The most distinctive feature of this site is a phenylalanine in a target loop, whose ring is surrounded by one helix of the binder. The target is a CBS domain-containing protein from Filimonas, and the sequence shown may be one domain of it. The binder is a 71-residue miniprotein. Structures and outcomes alike are computed: each result is a prediction drawn from a modelled complex, and nothing here is measured.

Target sequence: MCTVSKLLSRQGMKSNYIDANATVLEALSAMECENLSYLVVMYQGKYVGIFSERDYARKVILQGRYSQSTLVKEVMSADLPVVSSNDDAEYCMMLMNAYKARYLPVFDDFEFKTVITVNDLVREALQDKALAPIVEETINNGWVGEGFSTRKFIY

Starting binder sequence: NKEEIYKAYMKALLEAVKKFFKKKHEIQEKYFEEYGDLGEDYDKEMREVFKELYKDKREAKEEYVKALEEQ

Computed backbone of the complex, before any changes:
């Protein structure tokens, strides 16, 4: 079974940090400058959440907020389940499906290490036919909660 | 039957994560709104929540392995 550790070894070590007290405008500028889809939100040197383009769309634009006057901590995804480097990819897909999450923070020994994405898991599933059915089921079920739905792959 | 044993294991892991999530959320609300400083007390509370999660995941894995051996 592929683990989080194996998935991360294929990605290289990279973190894209922003302070929780930064404005959404500052976050968007950093994401644009680095061509990133998400940032790791830090507060006093500690992980507190993830801010993504999806958070911006759903919590800023659709809620009528302004990027220059909204703080990242007000709209970030702070309630994400966590995983460890030794966790299986199937467990991570289950969590993403259950919590409708596309990003999971990785913690080892009580310390934040990095983020694993749904794209990381999909890429592994395409290389490992044993995981493909689980990945497809998880993606399809994650958008409807308890209901049934078909969804496109997210890359 | 291995598939059903695996599904039971995943369900146990999901329940462990739900419990962790609730406690983590309560801690973060407390320290984001009232405290403003994520110091030693925050670290101690979060470590306890992680310890409980690690224990729950270990117990779920032990039950999974035991069930497979009985098959």
């Amino acid at each position: 079974m592929c683990t989080v550790s194996k998935l991360l070894s294929r990605q290289g070590m990279k973190s894209n940090y922003i302070d929780a007290n930064a404005t959404v405008l500052e976050a968007l500028s950093a994401m644009e400058c680095e061509n990133l889809s998400y940032l790791v939100v830090m507060y006093q040197g500690k992980y507190v959440g993830i801010f993504s383009e999806r958070d911006y769309a759903r919590k800023v634009i659709l809620q009528g907020r302004y990027s220059q006057s909204t703080l990242v901590k007000e709209v970030m995804s702070a309630d994400l389940p966590v995983v460890s480097s030794n966790d299986d990819a199937e467990y991570c897909m289950m969590l993403m499906n259950a919590y409708k999450a596309r990003y999971l923070p990785v913690f080892d020994d009580f310390e934040f290490k990095t983020v694993i994405t749904v794209n990381d898991l999909v890429r592994e599933a395409l290389q490992d036919k044993a995981l493909a059915p689980i990945v497809e089921e998880t993606i399809n079920n994650g958008w409807v909660g308890e209901g049934f739905s078909t969804r496109k792959f997210i890359y | 039957n291995k598939e059903e044993i695996y599904k039971a294991y995943m369900k146990a892991l999901l329940e462990a994560v739900k419990k962790f999530f609730k406690k983590k959320h309560e801690i973060q609300e407390k320290y984001f709104e009232e405290y403003g400083d994520l110091g030693e007390d925050y670290d101690k509370e979060m470590r306890e929540v992680f310890k409980e999660l690690y224990k729950d995941k270990r117990e779920a894995k032990e039950e999974y392995v035991k069930a497979l051996e009985e098959q």

That phenylalanine is the target's Phe110. In the starting model, Arg47, Phe50, Lys51 and Tyr54 of the binder's helix 2 all touch it. Helix 1 lies along a second greasy patch, where Met10, Leu13, Leu14, Val17, Phe20 and Phe21 meet target residues such as Tyr91, Met94, Leu95 and Tyr99. Charged and polar contacts frame the two: binder Lys57 pairs with target Asp87, binder Asp43 with target Lys46, and binder Lys24 hydrogen-bonds to the backbone of target Ala78. Each mutant below is compared with the baseline, the best design so far.

## Phe21His/Phe50Ile

Problem. I only have budget for variants that improve binding. Does Phe21His/Phe50Ile, one edit in each helix, qualify?

Solution. It doesn't; predicted binding drops sharply, and the baseline stands. In the baseline, Phe21 lies against target Asp79, Leu80, Pro81 and Tyr99, while Phe50 touches Val82, Phe107 and Phe110. The mutant gives no reliable placement for either new side chain. A likely reason is the loss of two large greasy rings from a greasy surface, but the edits come together, so neither can be blamed alone.

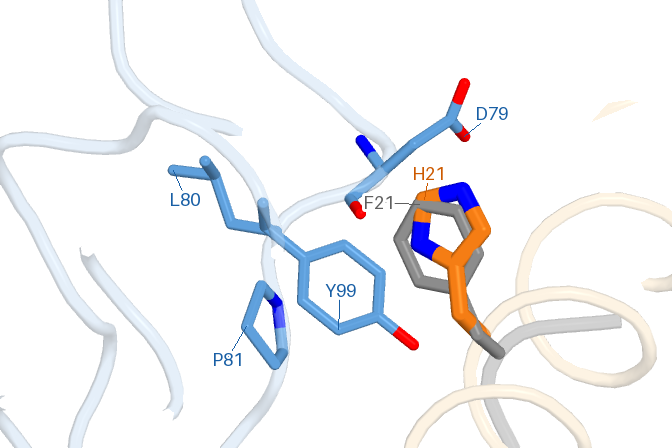
Close-up of Phe21His with target residues Asp79, Leu80, Pro81 and Tyr99; the old side chain is gray, the new one orange and the target's residues blue. Each close-up shows one of several predicted models, with close polar atoms joined by dashes; only those that persist from model to model count as bonds in the text.

## Met10Leu

Problem. Rank Met10Leu, near the start of helix 1, against the baseline: which is predicted to bind the target more strongly?

Solution. The baseline is predicted to bind more strongly, by a plain margin, and it is kept. Met10 rests on target Tyr91 and Met94; Leu10 has no dependable modelled position. Both side chains are greasy, so greasiness alone does not settle the matter. Perhaps methionine's longer, more flexible chain suits this spot better.

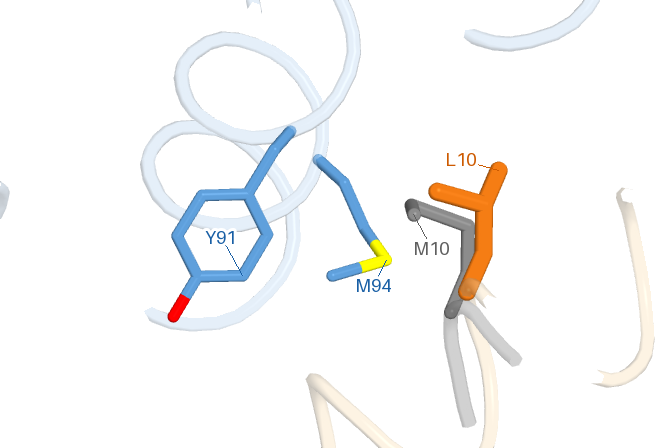
Close-up of Met10Leu with target residues Tyr91 and Met94.

## Lys57Arg

Problem. Could you please describe how Lys57Arg, in helix 2, fares against the target compared with the baseline?

Solution. It is predicted to fare about equally, so the baseline is unchanged. Lys57 forms a salt bridge with target Asp87, and Arg57 keeps it while also touching target Tyr91. Elsewhere, binder Tyr54 loses its contact with Phe110. The even result probably reflects the preserved positive charge opposite an aspartate.

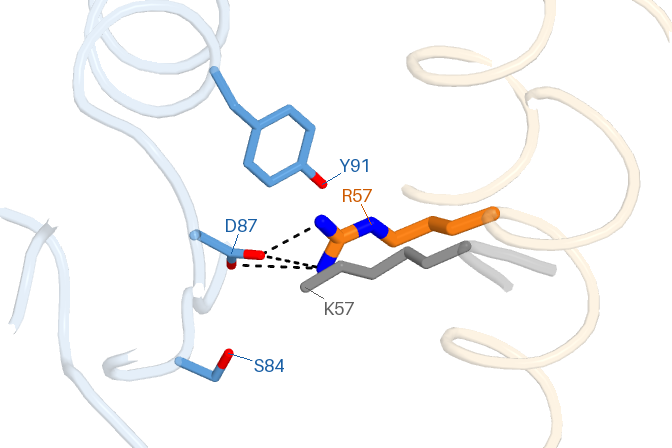
Close-up of Lys57Arg with target residues Ser84, Asp87 and Tyr91.

## Lys24Arg

Problem. State how the Lys24Arg substitution, in helix 1, alters the predicted interaction between the binder and the target.

Solution. The interaction is predicted to be greatly enhanced, and Arg24 enters the baseline. Lys24 hydrogen-bonds to the backbone of target Ala78. Arg24 bonds to the backbone of Leu80 instead, and binder Gln28 now takes up a hydrogen bond to the Ala78 backbone. Val17 gives up its contact with Pro81. Arginine keeps the positive charge but has more hydrogen-bonding capacity, which may be what helps in this loop.

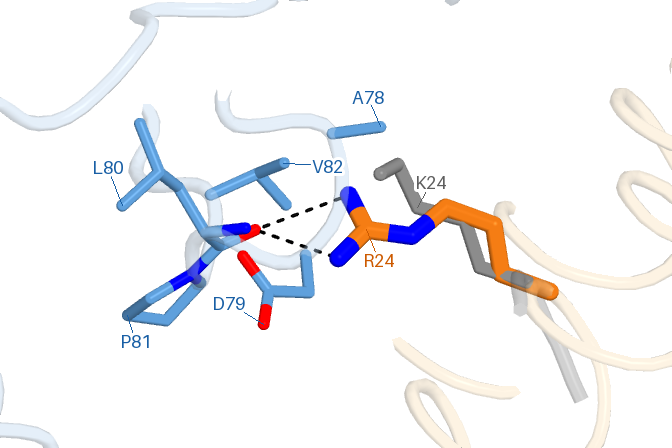
Close-up of Lys24Arg with target residues Ala78, Asp79, Leu80, Pro81 and Val82.

## Lys57Arg, with Arg24 in place

Problem. Does Lys57Arg leave predicted binding intact now that the baseline carries Arg24?

Solution. No, it is predicted to impair binding badly, and Lys57 stays. Yet both side chains make the same contacts here, a salt bridge with target Asp87 and a touch on Tyr91. Leu13 and Leu14 even gain contacts, while Val17 loses Leu95 and Gln28 loses its hydrogen bond to the Ala78 backbone. The contacts at position 57 do not explain so large a fall, particularly as the same edit was neutral before.

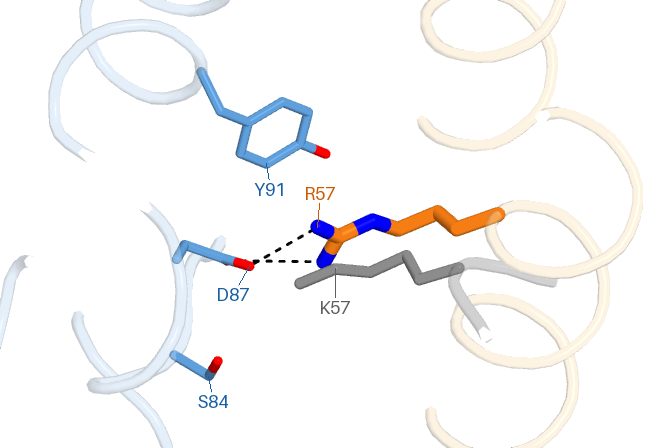
Close-up of Lys57Arg in the Arg24 background, with target residues Ser84, Asp87 and Tyr91.

## Val17Arg/Arg24Lys

Problem. If it isn't too much trouble, could you let me know whether Val17Arg/Arg24Lys, both in helix 1, is likely to hurt the interaction with the target?

Solution. Yes, it is predicted to hurt it severely, and the baseline remains. Val17 sits against target Leu95 and Tyr99, and Arg24 bonds to the Leu80 backbone; neither replacement settles into a trustworthy pose. The second edit undoes a change that helped on its own. The first puts a charge beside greasy Leu95, which plausibly adds to the damage, though the pair cannot separate the two effects.

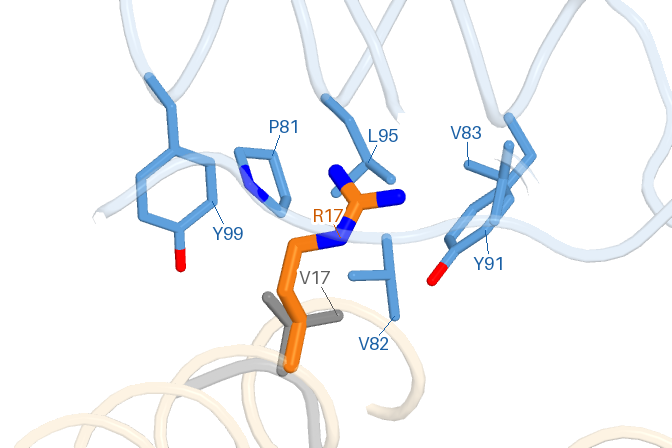
Close-up of Val17Arg, laid onto the earlier design's pose, with target residues Pro81, Val82, Val83, Tyr91, Leu95 and Tyr99.

## Gln28Leu

Problem. I only have budget for variants that improve binding. Does Gln28Leu, in helix 1, qualify?

Solution. It doesn't; predicted binding is flat, and Gln28 is retained. Leucine cannot make glutamine's hydrogen bond to the Ala78 backbone and only grazes target Val48. Its neighbors shift: Arg24 moves its hydrogen bond from the Leu80 backbone to that of Ala78, His25 bonds to Asp79, and Phe32 reaches Ala20, while Tyr42 loses Lys46. These gains may offset the losses.

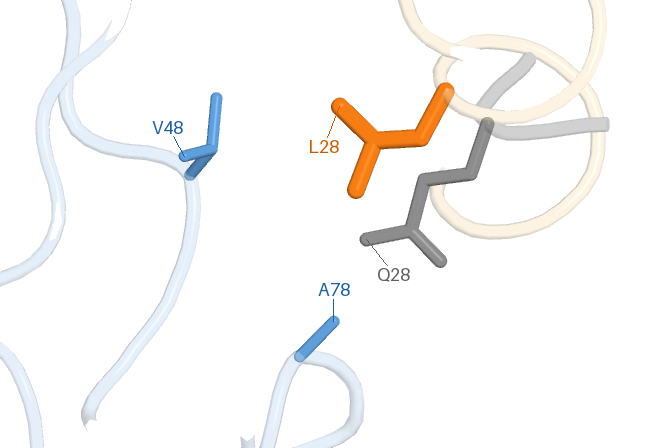
Close-up of Gln28Leu with target residues Val48 and Ala78.

## Leu14Ile/Arg47Lys

Problem. Rank Leu14Ile/Arg47Lys, one edit in each helix, against the baseline: which is predicted to bind more strongly?

Solution. The baseline is predicted to bind more strongly, by a plain margin, so it holds. Leu14 and Ile14 both touch target Met94, and Arg47 and Lys47 both touch Phe110. Greasy replaces greasy and positive replaces positive, so the listed contacts do not explain the loss, nor do they show which edit causes it.

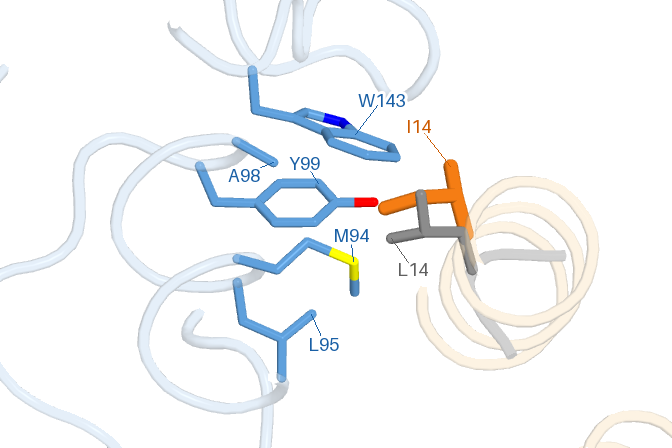
Close-up of Leu14Ile with target residues Met94, Leu95, Ala98, Tyr99 and Trp143.

## Phe50Tyr

Problem. Could you please describe how Phe50Tyr, in helix 2, fares against the target compared with the baseline?

Solution. It is predicted to fare worse, and Phe50 stays. Phenylalanine reaches target Val82, Phe107 and Phe110; tyrosine keeps the two aromatic partners but loses Val82. Phe21 also loses Asp79. The likely cost is a polar hydroxyl placed in a greasy pocket, with no new hydrogen bond to repay it.

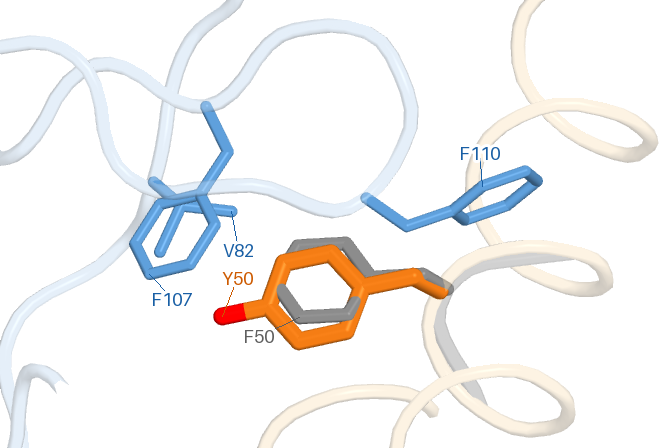
Close-up of Phe50Tyr with target residues Val82, Phe107 and Phe110.

## Leu53Tyr

Problem. State how the Leu53Tyr substitution, in helix 2, alters the predicted interaction between the binder and the target.

Solution. The interaction is predicted to be diminished, and the baseline keeps Leu53. On paper the edit looks attractive: Leu53 only brushes target Val82, whereas Tyr53 hydrogen-bonds to the Val82 backbone and to Tyr91. Gln28 loses its bond to the Ala78 backbone, but that also happened in the neutral Gln28Leu mutant. The contacts therefore leave the result unexplained, a reminder that added hydrogen bonds do not guarantee a gain.

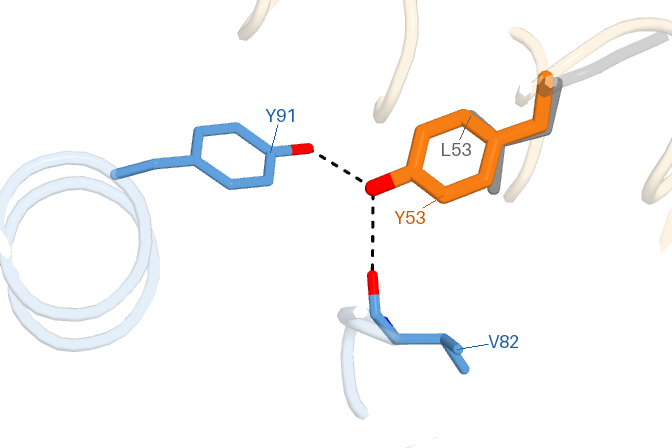
Close-up of Leu53Tyr with target residues Val82 and Tyr91.

## Tyr35Phe/Val65Glu

Problem. Does Tyr35Phe/Val65Glu, the first in the loop between the helices and the second in helix 2, leave predicted binding intact?

Solution. Yes, and it is predicted to improve it; both edits join the baseline. Tyr35 touches target Lys73, and its backbone hydrogen-bonds to Tyr43. Phe35 keeps both and adds contacts with Tyr43, Val48 and Met76. Residue 65 has no steady contact with the target in either form. Losing a polar hydroxyl may suit this largely greasy spot, but the edits arrive together, so the credit stays unassigned.

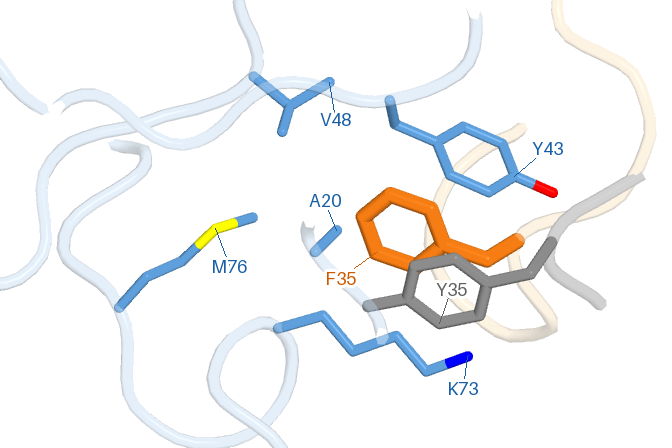
Close-up of Tyr35Phe with target residues Ala20, Tyr43, Val48, Lys73 and Met76.

## Lys57Arg, with Phe35 and Glu65 in place

Problem. If it isn't too much trouble, could you let me know whether Lys57Arg is likely to hurt the interaction with the target in this newer baseline?

Solution. No, the interaction is predicted to stay about the same, and Lys57 is retained. Both residues pair with target Asp87 and touch Tyr91, consistent with one positive charge replacing another. The severe loss seen in the previous background does not recur, and the contacts do not say why.

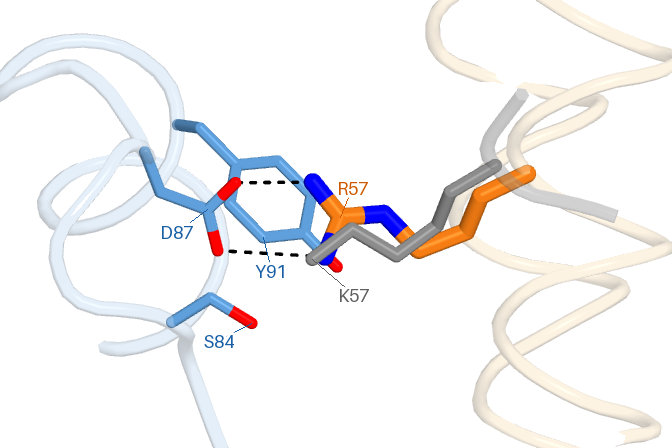
Close-up of Lys57Arg in the newer background, with target residues Ser84, Asp87 and Tyr91.

## Tyr31His

Problem. I only have budget for variants that improve binding. Does Tyr31His, late in helix 1, qualify?

Solution. It doesn't; predicted binding goes down, and the baseline is unchanged. Neither Tyr31 nor His31 holds a steady contact with the target, so the interface offers no explanation. An effect within the binder itself is possible, but the contacts cannot show it.

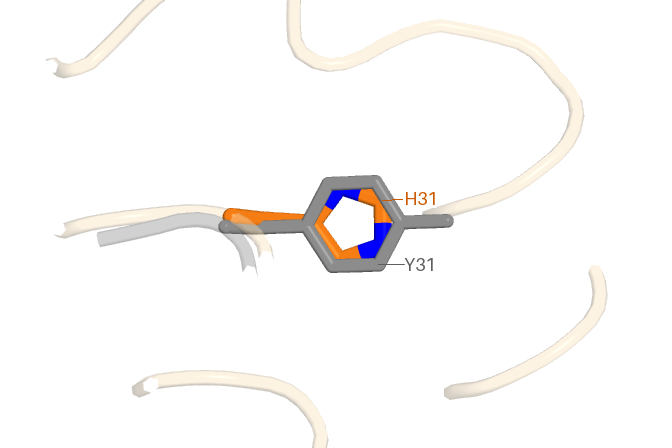
Close-up of Tyr31His, with no target residue close enough to be drawn.

## Tyr42Glu

Problem. Rank Tyr42Glu, in helix 2, against the baseline: which is predicted to bind the target more strongly?

Solution. The baseline is predicted to bind far more strongly, and Tyr42 stays. Tyr42 lies against target Lys46. Glutamate has the charge to attract a lysine, yet Glu42 finds no steady contact. Arg24 also loses Asp79, Gln28 the Ala78 backbone and Phe32 Val48, while Phe35 gains Ala20. An opposite charge apparently does not replace the broad aromatic ring here.

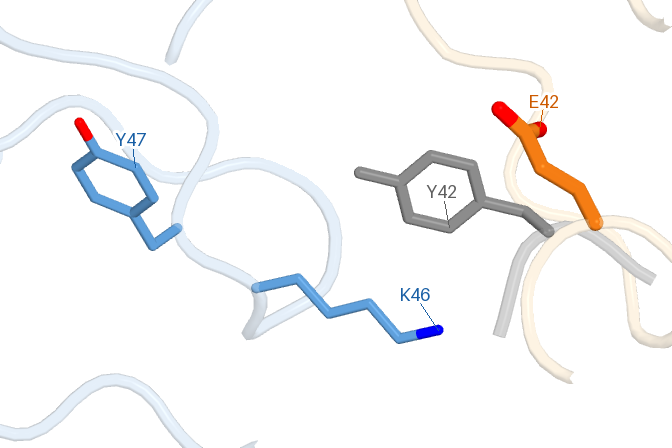
Close-up of Tyr42Glu with target residues Lys46 and Tyr47.

## Arg24Tyr

Problem. Could you please describe how Arg24Tyr, in helix 1, fares against the target compared with the baseline?

Solution. It is predicted to fare far worse, so Arg24 remains. Arginine rests on target Asp79 and hydrogen-bonds to the Leu80 backbone. Tyrosine has neither contact and only skims Tyr47 and Ala78. The loss of positive charge next to an aspartate is a probable reason.

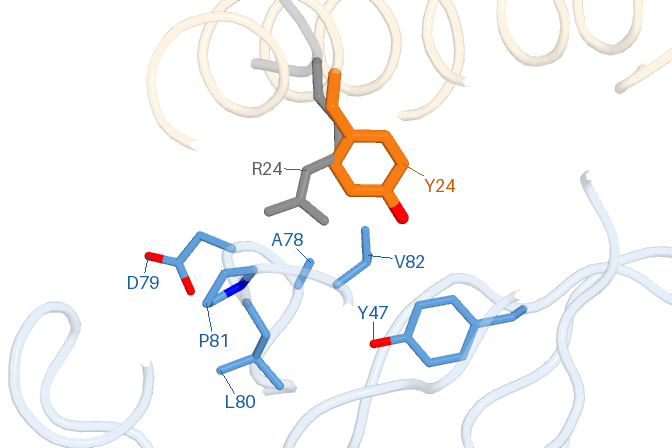
Close-up of Arg24Tyr with target residues Tyr47, Ala78, Asp79, Leu80, Pro81 and Val82.

## Leu38Lys

Problem. State how the Leu38Lys substitution, in the loop between the helices, alters the predicted interaction between the binder and the target.

Solution. The interaction is predicted to be greatly diminished, and Leu38 is kept. Leu38 covers target Tyr43 and Lys46, and its backbone hydrogen-bonds to Gln44. Lys38 keeps none of this. Arg24, Gln28 and Phe32 lose contacts too, though Val17 gains Tyr91. Exchanging a greasy side chain for a positive one near the target's own lysine is a plausible cause.

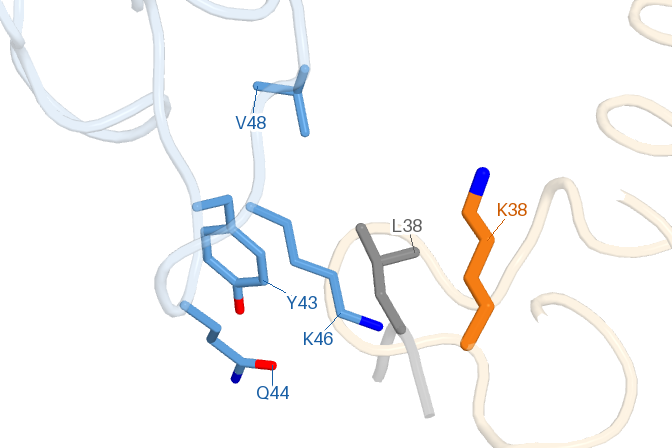
Close-up of Leu38Lys with target residues Tyr43, Gln44, Lys46 and Val48.

## Val17Gln

Problem. Does Val17Gln, in the middle of helix 1, leave predicted binding intact?

Solution. Yes, and it is predicted to improve it; Gln17 enters the baseline. Val17 touches target Leu95 and Tyr99. Gln17 keeps both, adds Pro81, and hydrogen-bonds to Tyr91 and to the Val82 backbone. Around it, Tyr6 trades a hydrogen bond to Glu90 for one to Asp88, Leu13 and Phe32 gain contacts, and Phe21 and Phe50 each lose one. An uncharged side chain that can both hydrogen-bond and lie against greasy neighbors seems to suit this mixed spot.

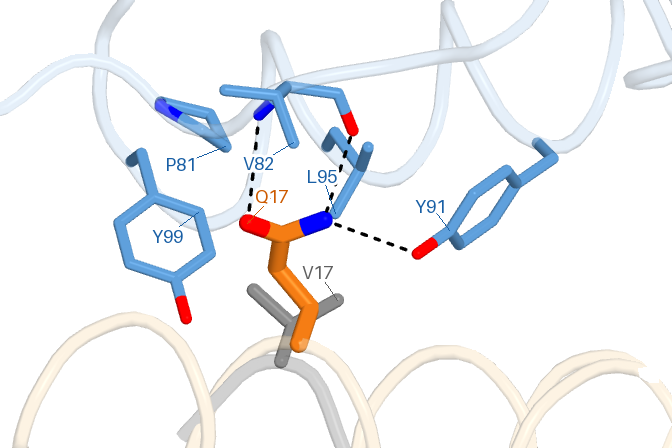
Close-up of Val17Gln with target residues Pro81, Val82, Tyr91, Leu95 and Tyr99.

## Lys18Tyr/Leu38Thr

Problem. If it isn't too much trouble, could you let me know whether Lys18Tyr/Leu38Thr, one edit in helix 1 and one in the loop, is likely to hurt the interaction with the target?

Solution. Yes, it is predicted to hurt it badly, and the baseline stands. Lys18 only grazes target Tyr99; with Tyr18, the residue's backbone hydrogen-bonds to Tyr99. Leu38 loses its firm hold on Tyr43 and Lys46 and its backbone bond to Gln44, leaving Thr38 lightly touching Gln44 and Lys46. Tyr6 also loses its contacts with Met1 and Asp88. Threonine's smaller, more polar side chain may be part of the problem, but the pair does not isolate it.

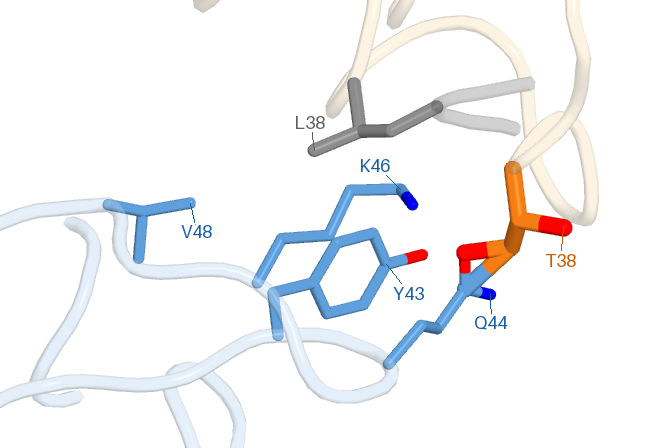
Close-up of Leu38Thr with target residues Tyr43, Gln44, Lys46 and Val48.

## Gln17Trp

Problem. I only have budget for variants that improve binding. Does Gln17Trp, in the middle of helix 1, qualify?

Solution. It doesn't; predicted binding goes down, and Gln17 stays. Trp17 touches target Leu80, Pro81, Leu95 and Tyr99 and hydrogen-bonds to Tyr99, but the bonds to Tyr91 and the Val82 backbone disappear. Phe21 loses Tyr99 and Phe32 loses Ala78, while Arg24 gains a bond to the Asp79 backbone. Tryptophan's bulk probably disturbs its neighbors more than its extra greasy surface repays.

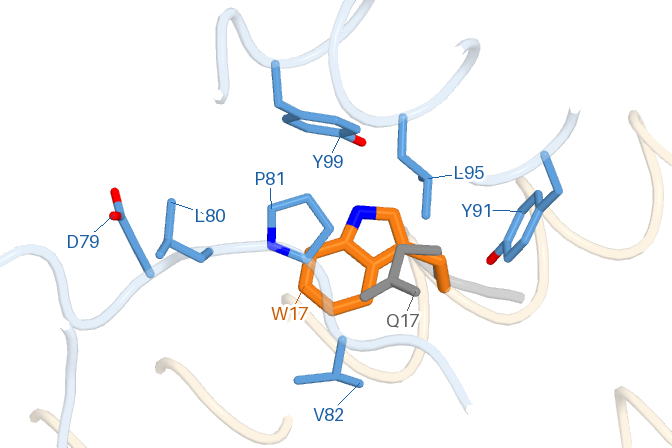
Close-up of Gln17Trp with target residues Asp79, Leu80, Pro81, Val82, Tyr91, Leu95 and Tyr99.

## The best design

The overall best is the baseline carrying Lys24Arg, Tyr35Phe/Val65Glu and Val17Gln. It is predicted to bind far better than the starting design, through a confidently modelled interface, though whether it really binds is unknown.

Final binder sequence: NKEEIYKAYMKALLEAQKKFFKKRHEIQEKYFEEFGDLGEDYDKEMREVFKELYKDKREAKEEYEKALEEQ

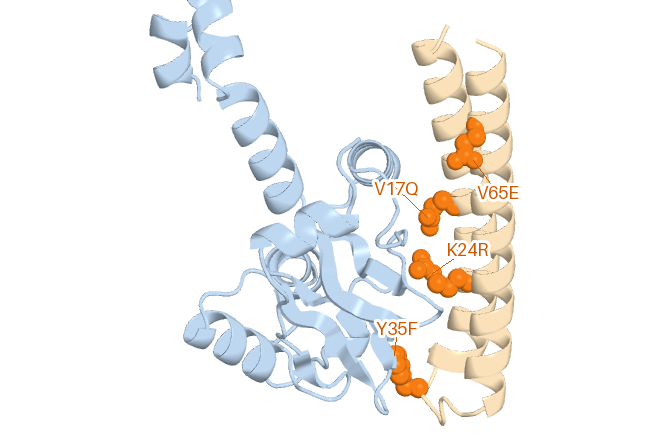
The whole final complex, with the target pale blue, the binder pale orange and the side chains that differ from the start shown as orange spheres.

## What this target wants from a binder

The predictions favor arginine at position 24, beside target Asp79 and the Leu80 backbone; lysine and tyrosine each do much worse there. Position 17 favors glutamine, which combines hydrogen bonds with greasy contact. Valine and tryptophan trail it, and arginine fails in a pair.

Greasy side chains carry much of the rest. Met10 is preferred to leucine, and Phe50 to tyrosine. Leu38 should stay greasy: lysine is costly alone, and threonine is costly in a pair. Phe35 looks favorable, but it arrives with Glu65. Tyr42 is favored over glutamate, despite the nearby target lysine.

Position 57 wants a positive charge opposite target Asp87. Lysine is the safer choice, since arginine is neutral in two backgrounds and much worse in another. Position 28 tolerates leucine as well as glutamine. Leu53 and Tyr31 are best left alone, though the contacts do not explain why.

What to avoid, then, is charge on the greasy faces, bulk at position 17, and the assumption that more contacts mean tighter predicted binding. The salt bridge from Asp43 to target Lys46, and the contacts of Lys51 and Tyr54 with Phe110, persist in the final model but are never tested by an edit, so their importance remains open.